Shaping a minibinder for tetratricopeptide repeat protein 38

The target is tetratricopeptide repeat protein 38 from Clupeocephala, possibly a single domain of it: MIASSFRDCQAWKDEALPLSTSSNEASKLYDAILTQYVKWRNDETLGGIEGCISAIQTADPNFVMGHVISTGLELVATTSSPRLDERLASAVRRTVELASSQDISPREKLHVRAVELFSHGNCWFIFHALC

The starting binder has 83 residues: GLLAALYFLAFVLVERNMGGSPKSALDFFKEVAKVIEKYKDDDDDDEIIDQFMKIILKRFKNKNDFSEEEIKKLKKLLKKFAN

Predicted complex (target, then binder):
């Protein structure tokens, strides 16, 4: 059971940041990952960031932002192209495929595109597209 | 790399709705993009990090979203990814 202080689907929607999942558990786990990252501290009662990532896949394996956050964290941690790491390349492809098969918000589409572009090492293009 | 770390931190802050603003992620990313474009050819990663942190603090200081300790941790994290 994840703490009630994390944002469920309706709480995210109330802030104009809707998540494309019907799982309140996935929404709260996503919030928990973000909280742990900003605080730079794993919460052992939640299994840390990695535990929350795994739990999101159980709660909603089709939750696009669950894949975005998981793949994004791996991309930030690496200095090499995901083409040299097939597991990472597969994670990027899965994220893009899930996003293409769902009707997700413009914000979520933007983050998926950023993950895809970072996997190709084209960071400046992302910022030009935003401007 | 540093640019990926800056983007991801900006992404996390937007998703956390830090600063209490209902502004879109696009407005925040536009500010970040301006800093990156201005300093993209600069070899001084510390300057880029300082300018980025100014955007963060200016935009997200409401509701005590960042303590002084958290600010120091974020700067250290970004410097780690600059290498």
């Amino acid at each position: 059971m994840i703490a009630s202080s994390f944002r469920d689907c309706q709480a995210w929607k109330d802030e104009a940041l809707p998540l494309s999942t019907s799982s309140n558990e996935a929404s709260k786990l996503y919030d928990a990952i973000l909280t742990q990252y900003v605080k730079w501290r794993n919460d052992e009662t939640l299994g840390g960031i990695e535990g929350c990532i795994s739990a999101i896949q159980t709660a909603d394996p089709n939750f696009v932002m669950g894949h975005v956050i998981s793949t994004g964290l791996e991309l930030v941690a690496t200095t090499s192209s995901p083409r040299l790491d097939e597991r990472l390349a597969s994670a990027v492809r899965r994220t893009v495929e899930l996003a293409s098969s769902q009707d997700i918000s413009p914000r979520e589409k933007l983050h998926v595109r950023a993950v895809e572009l970072f996997s190709h090492g084209n960071c400046w293009f992302i910022f030009h597209a935003l401007c | 790399g540093l640019l990926a770390a800056l983007y991801f931190l900006a992404f996390v802050l937007v998703e956390r709705n830090m600063g209490g603003s209902p502004k879109s992620a696009l407005d925040f990313f536009k500010e970040v993009a301006k800093v990156i474009e201005k300093y993209k050819d600069d070899d001084d990663d510390d300057e880029i990090i300082d300018q980025f942190m100014k955007i963060i603090l200016k935009r997200f200081k409401n509701k005590n979203d960042f303590s002084e300790e958290e600010i120091k941790k974020l700067k250290k994290l970004l410097k780690k990814f600059a290498n």

The site is mostly helical, with a hydrophobic surface formed by target Leu34, Tyr37, Ile69, Val76 and Phe118 and polar groups supplied by Tyr30, Arg107 and His111. The binder lays its first helix across it, while helix 4 reaches target Lys39 and Trp40. All structures and outcomes here are computed predictions, not laboratory measurements.

The first design makes the replacement V12Y in helix 1 and is predicted to weaken binding. Binder Val12 rests against target Leu34 and Tyr37, and with tyrosine there the binder cannot be placed reliably. The ring is probably too bulky.

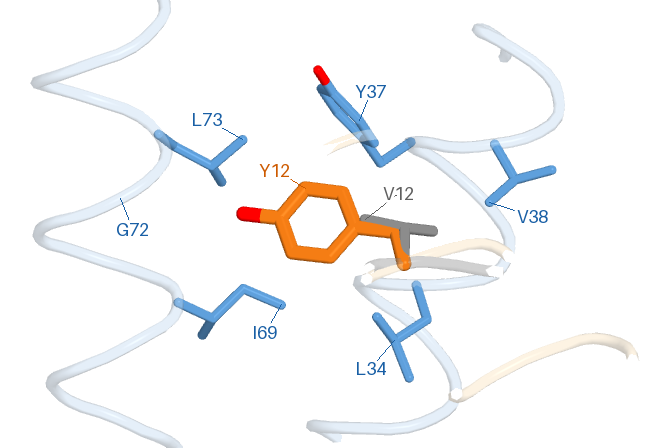
V12Y, with the old side chain gray, the new one orange, and target residues including Leu34 and Tyr37 blue. Only one of the repeated predictions is pictured each time, with dashes for its possible hydrogen bonds; the text follows the consensus of the predictions, so the two can differ.

Pairing L13V with K73E leaves predicted affinity about the same. Binder residue 13 gives up a glancing contact with target Val38, and residue 73 grazes target Trp40 with either charge. Binder Arg16 also lets go of target Thr35, at no evident net cost.

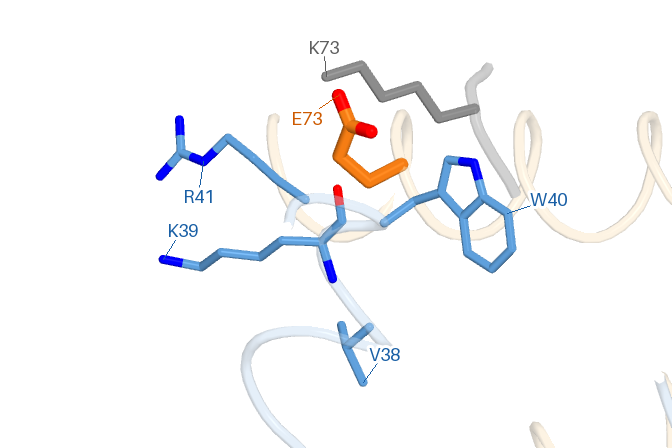
K73E near target Lys39 and Trp40.

G1E with Y7L is also expected to make little difference to binding. Binder Tyr7 hydrogen-bonds to target His111 and lies against Ala114, Phe118 and Phe127, whereas leucine settles on Ile126 and Phe127. Hydrophobic packing may make up for the missing bond.

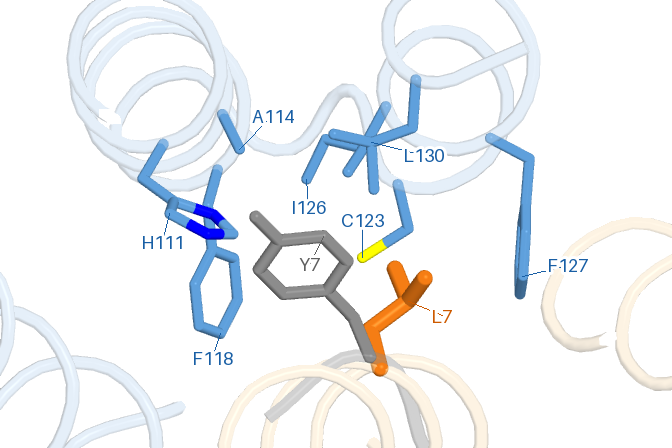
Y7L among target His111, Ile126 and Phe127.

Together, E15L, R16S, V32W and F66Y are expected to reduce affinity, and no dependable bound structure emerges. Binder Glu15 had formed a salt bridge with target Arg107 and hydrogen bonds with Tyr30 and His111, which leucine's side chain cannot make. That is a plausible cause, though the other replacements may contribute.

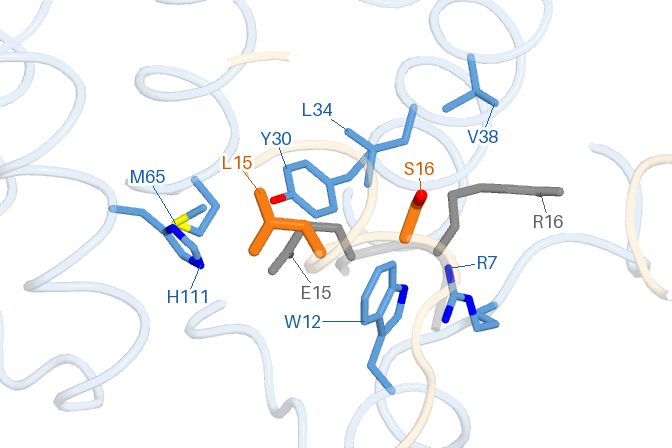
E15L and R16S near target Tyr30, Leu34 and His111.

A design with F8Y, F11L, E15N and K30E is predicted to weaken binding, and its placement is uncertain. It brings a hydroxyl to where binder Phe8 meets target Ile69 and Leu73, removes a ring from beside target Met65, and takes away the charge facing target Arg107. Any of these could matter.

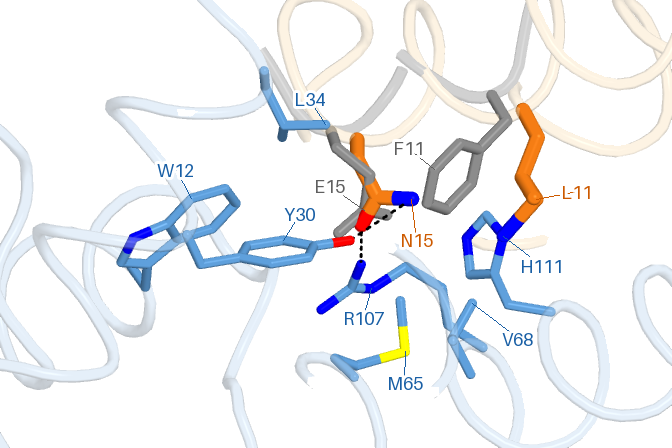
E15N and F11L near target Met65, Arg107 and His111.

K30M, in helix 2, has no appreciable effect on predicted binding. Methionine reaches target Cys131 where lysine had no lasting partner, but the extra contact apparently adds little. The starting sequence remains the working design.

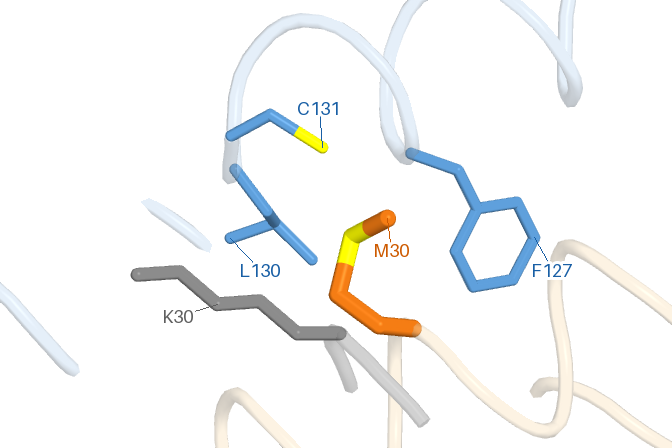
K30M beside target Phe127, Leu130 and Cys131.

The combination of L9A, R16K, N17Y and K73N is expected to enhance affinity greatly. Binder Lys16 keeps arginine's contacts with target Leu34 and Thr35 and adds a salt bridge to Asp31, despite the positive Arg7 nearby. Binder Asn73 sits more fully against target Trp40, while binder residue 17 trades a hydrogen bond to target Glu15 for a light touch on Val38. The salt bridge is an attractive explanation, but no replacement is tested alone. All four enter the working design.

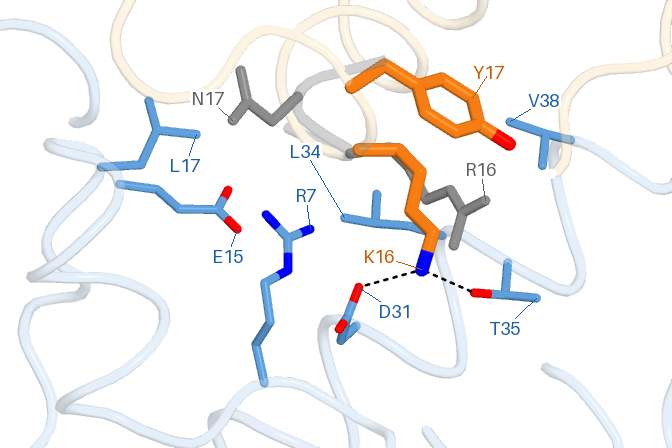
R16K and N17Y near target Asp31, Thr35 and Val38.

Adding A5K, K40A, F52M and L77I is predicted to weaken binding. In helix 4, residue 77 shifts from target Tyr37 to Val38 while staying on Trp40, and binder Glu70 loses its salt bridge to target Lys39. Isoleucine branches closer to the backbone and may seat this helix differently, though its role is not isolated.

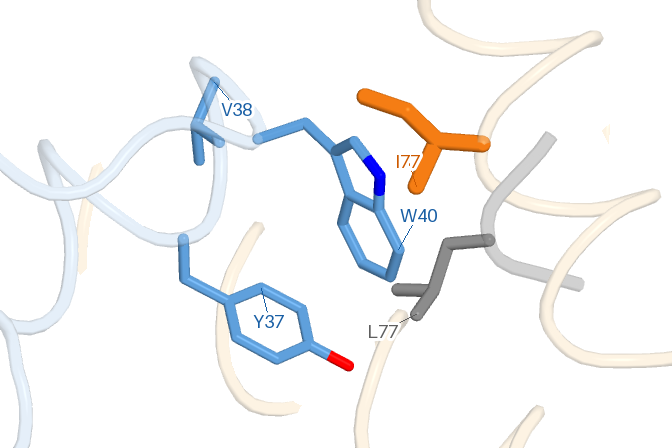
L77I beside target Tyr37, Val38 and Trp40.

L13A and Y17K together are expected to reduce affinity. Both binder positions lose their light contact with target Val38, and the backbone hydrogen bond between binder Gly20 and target Glu15 disappears. Leucine and tyrosine may help position the loop after helix 1.

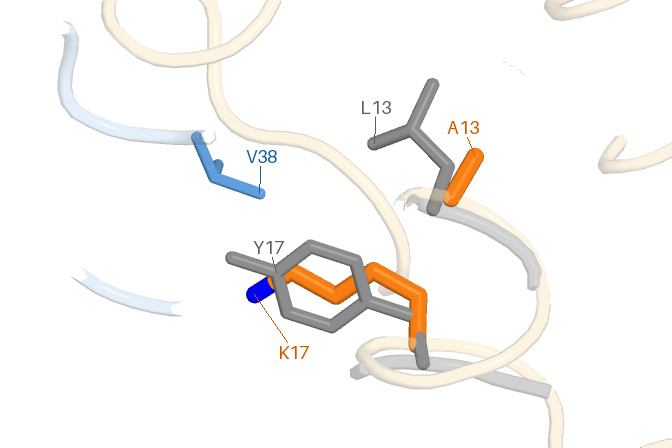
Y17K and L13A near target Val38.

With G1P, F8L, E15A and N73Q, binding is predicted to weaken. Binder Ala15 still touches target Leu34 but has none of glutamate's polar links to Arg7, Tyr30 and Arg107. Binder Gln73 also only skims target Trp40. The result again points toward the acid at position 15 without singling it out.

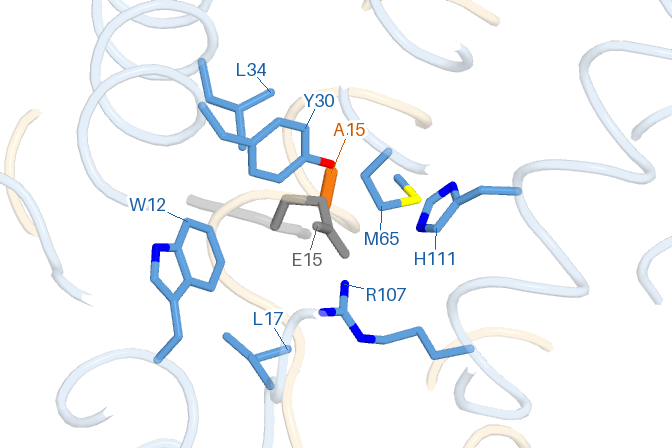
E15A among target Tyr30, Leu34 and Arg107.

A4L with F8L leaves expected affinity essentially unchanged. Binder Leu4 adds target Leu75 to its neighbors, while Leu8 stays on target Gly72 and Val76 and exchanges Val115 for Leu73. Both replacements could be neutral, or their effects could cancel.

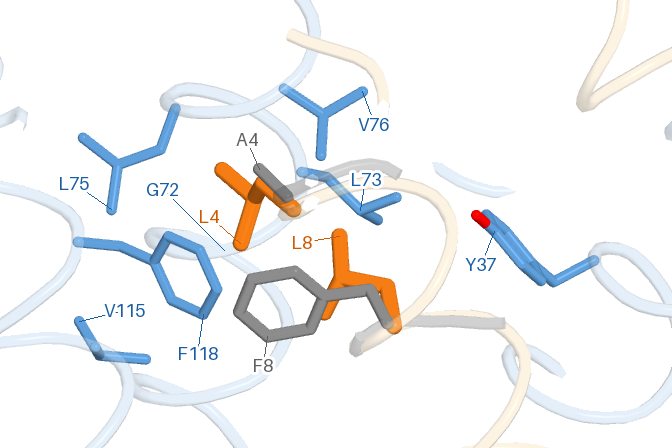
F8L and A4L near target Leu73, Leu75 and Val76.

The set L3Y, Y7S, V12E and V14P is predicted to weaken binding severely, leaving no credible docked arrangement. Serine removes the ring that covered target Phe118, glutamate puts a charge against target Leu34 and Tyr37, and proline tends to break helices. Both the surface and the shape of helix 1 probably suffer.

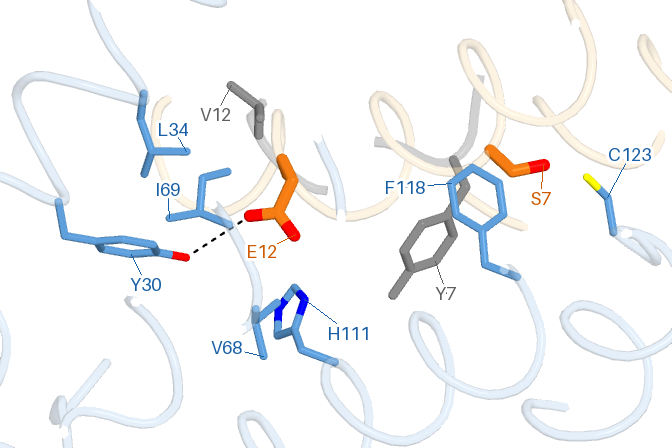
Y7S and V12E near target Leu34, His111 and Phe118.

A4L by itself is expected to enhance affinity and joins the working design. Leucine keeps alanine's contacts with target Val76 and Phe118 and extends to Leu75, apparently filling spare hydrophobic space. This suggests that F8L offset the benefit in the earlier pair, and that position 8 prefers phenylalanine.

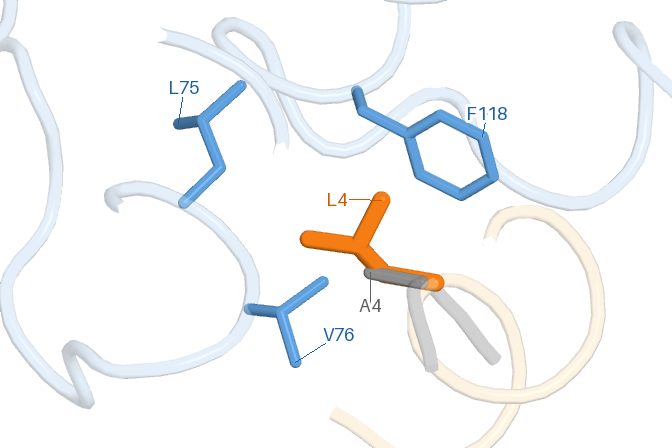
A4L against target Leu75, Val76 and Phe118.

Combining L6Y, F8R, G20A and E70S is expected to reduce affinity sharply, and the binder finds no well-defined position. Arginine would bring a charge into the largely nonpolar patch of target Tyr37, Gly72, Leu73 and Val76, while serine cannot keep the salt bridge to target Lys39. Both are likely contributors.

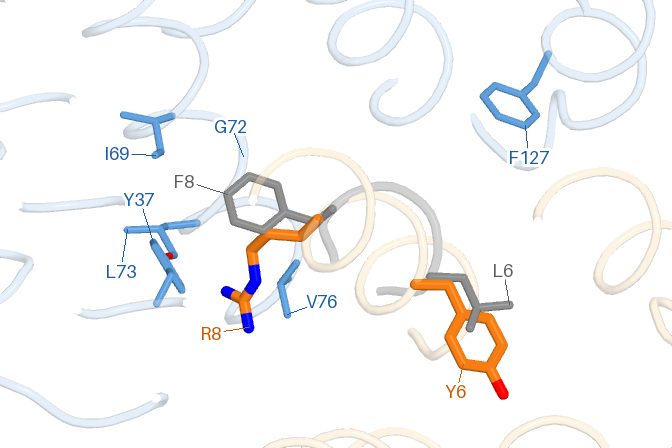
F8R and L6Y near target Tyr37, Leu73 and Phe127.

Y39W, in helix 2, is predicted to weaken binding. Neither ring makes sustained contact with the target. Elsewhere, binder Tyr7 loses its packing against target His111, and binder Glu70 and Leu74 release target Trp40, but the contacts offer no direct explanation.

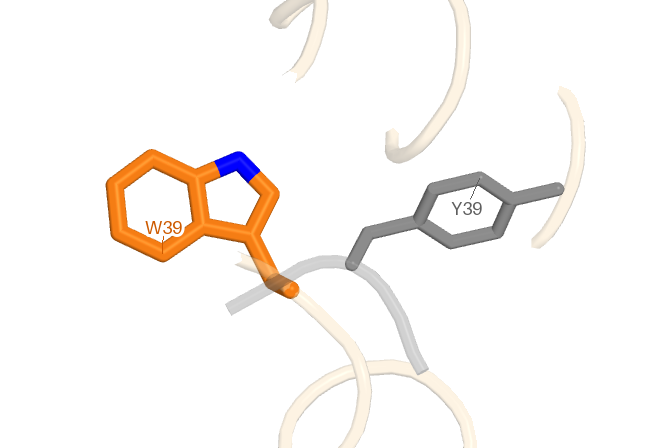
Y39W, with no target residue close enough to draw.

V12F is expected to reduce affinity. Phenylalanine retains valine's contacts with target Leu34 and Tyr37 and even reaches Ile69, yet the same contacts with His111 and Trp40 slip away. Taken with V12Y, this suggests that a large ring at position 12 disturbs how the binder sits.

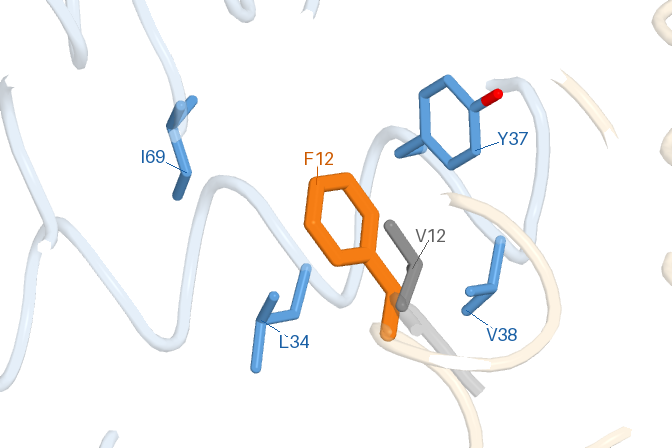
V12F among target Leu34, Tyr37 and Ile69.

A design carrying L4A, F11W, L74F and L77V is predicted to weaken binding greatly. Binder Trp11 touches more of the target than phenylalanine did and hydrogen-bonds to target Tyr30 and His111, so its contacts do not explain the drop. Returning to Ala4 gives up target Leu75 and probably accounts for part of it. Crowding by the larger rings may add to the cost.

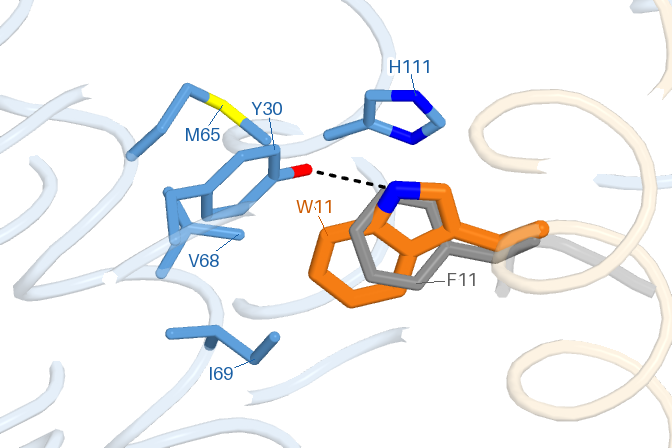
F11W among target Tyr30, Met65 and His111.

A25Y with D42G is predicted to strengthen binding, and both are kept. Binder Ala25 in helix 2 had no stable partner on the target, whereas tyrosine lies against target Leu17 and Arg107 and hydrogen-bonds to His111. Binder Phe11 also gains packing with target Val68 and Ile69. Tyrosine's reach and polar tip make it the likelier cause, although Gly42, in a binder loop without target contact, could act indirectly.

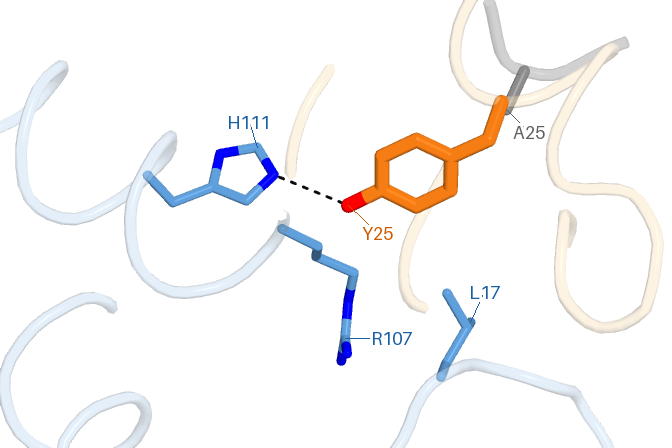
A25Y beside target Leu17, Arg107 and His111.

The best design overall carries A4L, L9A, R16K, N17Y, A25Y, D42G and K73N, has a confidently modelled interface, and is predicted to bind far more strongly than the start: GLLLALYFAAFVLVEKYMGGSPKSYLDFFKEVAKVIEKYKDGDDDDEIIDQFMKIILKRFKNKNDFSEEEIKNLKKLLKKFAN

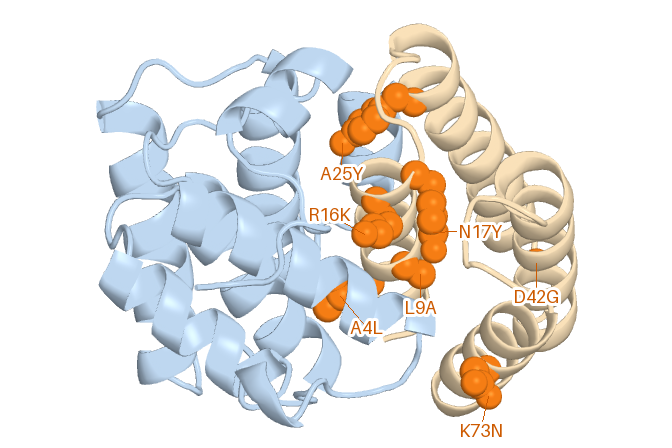
The final complex, with the target pale blue, the binder pale orange and side chains that differ from the start as orange spheres.

The predictions favor a binder whose first helix presents a closely fitted hydrophobic face: leucine at position 4 against target Leu75, Val76 and Phe118, phenylalanine at 8 and probably 11, and a compact valine at 12. Position 7 appears to accept tyrosine or leucine.

Around that face, the favored designs pair binder Glu15 with target Arg107, Lys16 with target Asp31, and Tyr25 with target His111. Helix 4 offers Glu70 to target Lys39, and Asn73 and Leu77 to target Trp40. These preferences come from grouped replacements and are less certain. The predictions argue against large rings at position 12 and, more tentatively, against charges at 8 or 12, proline within helix 1, and losing the acid at 15.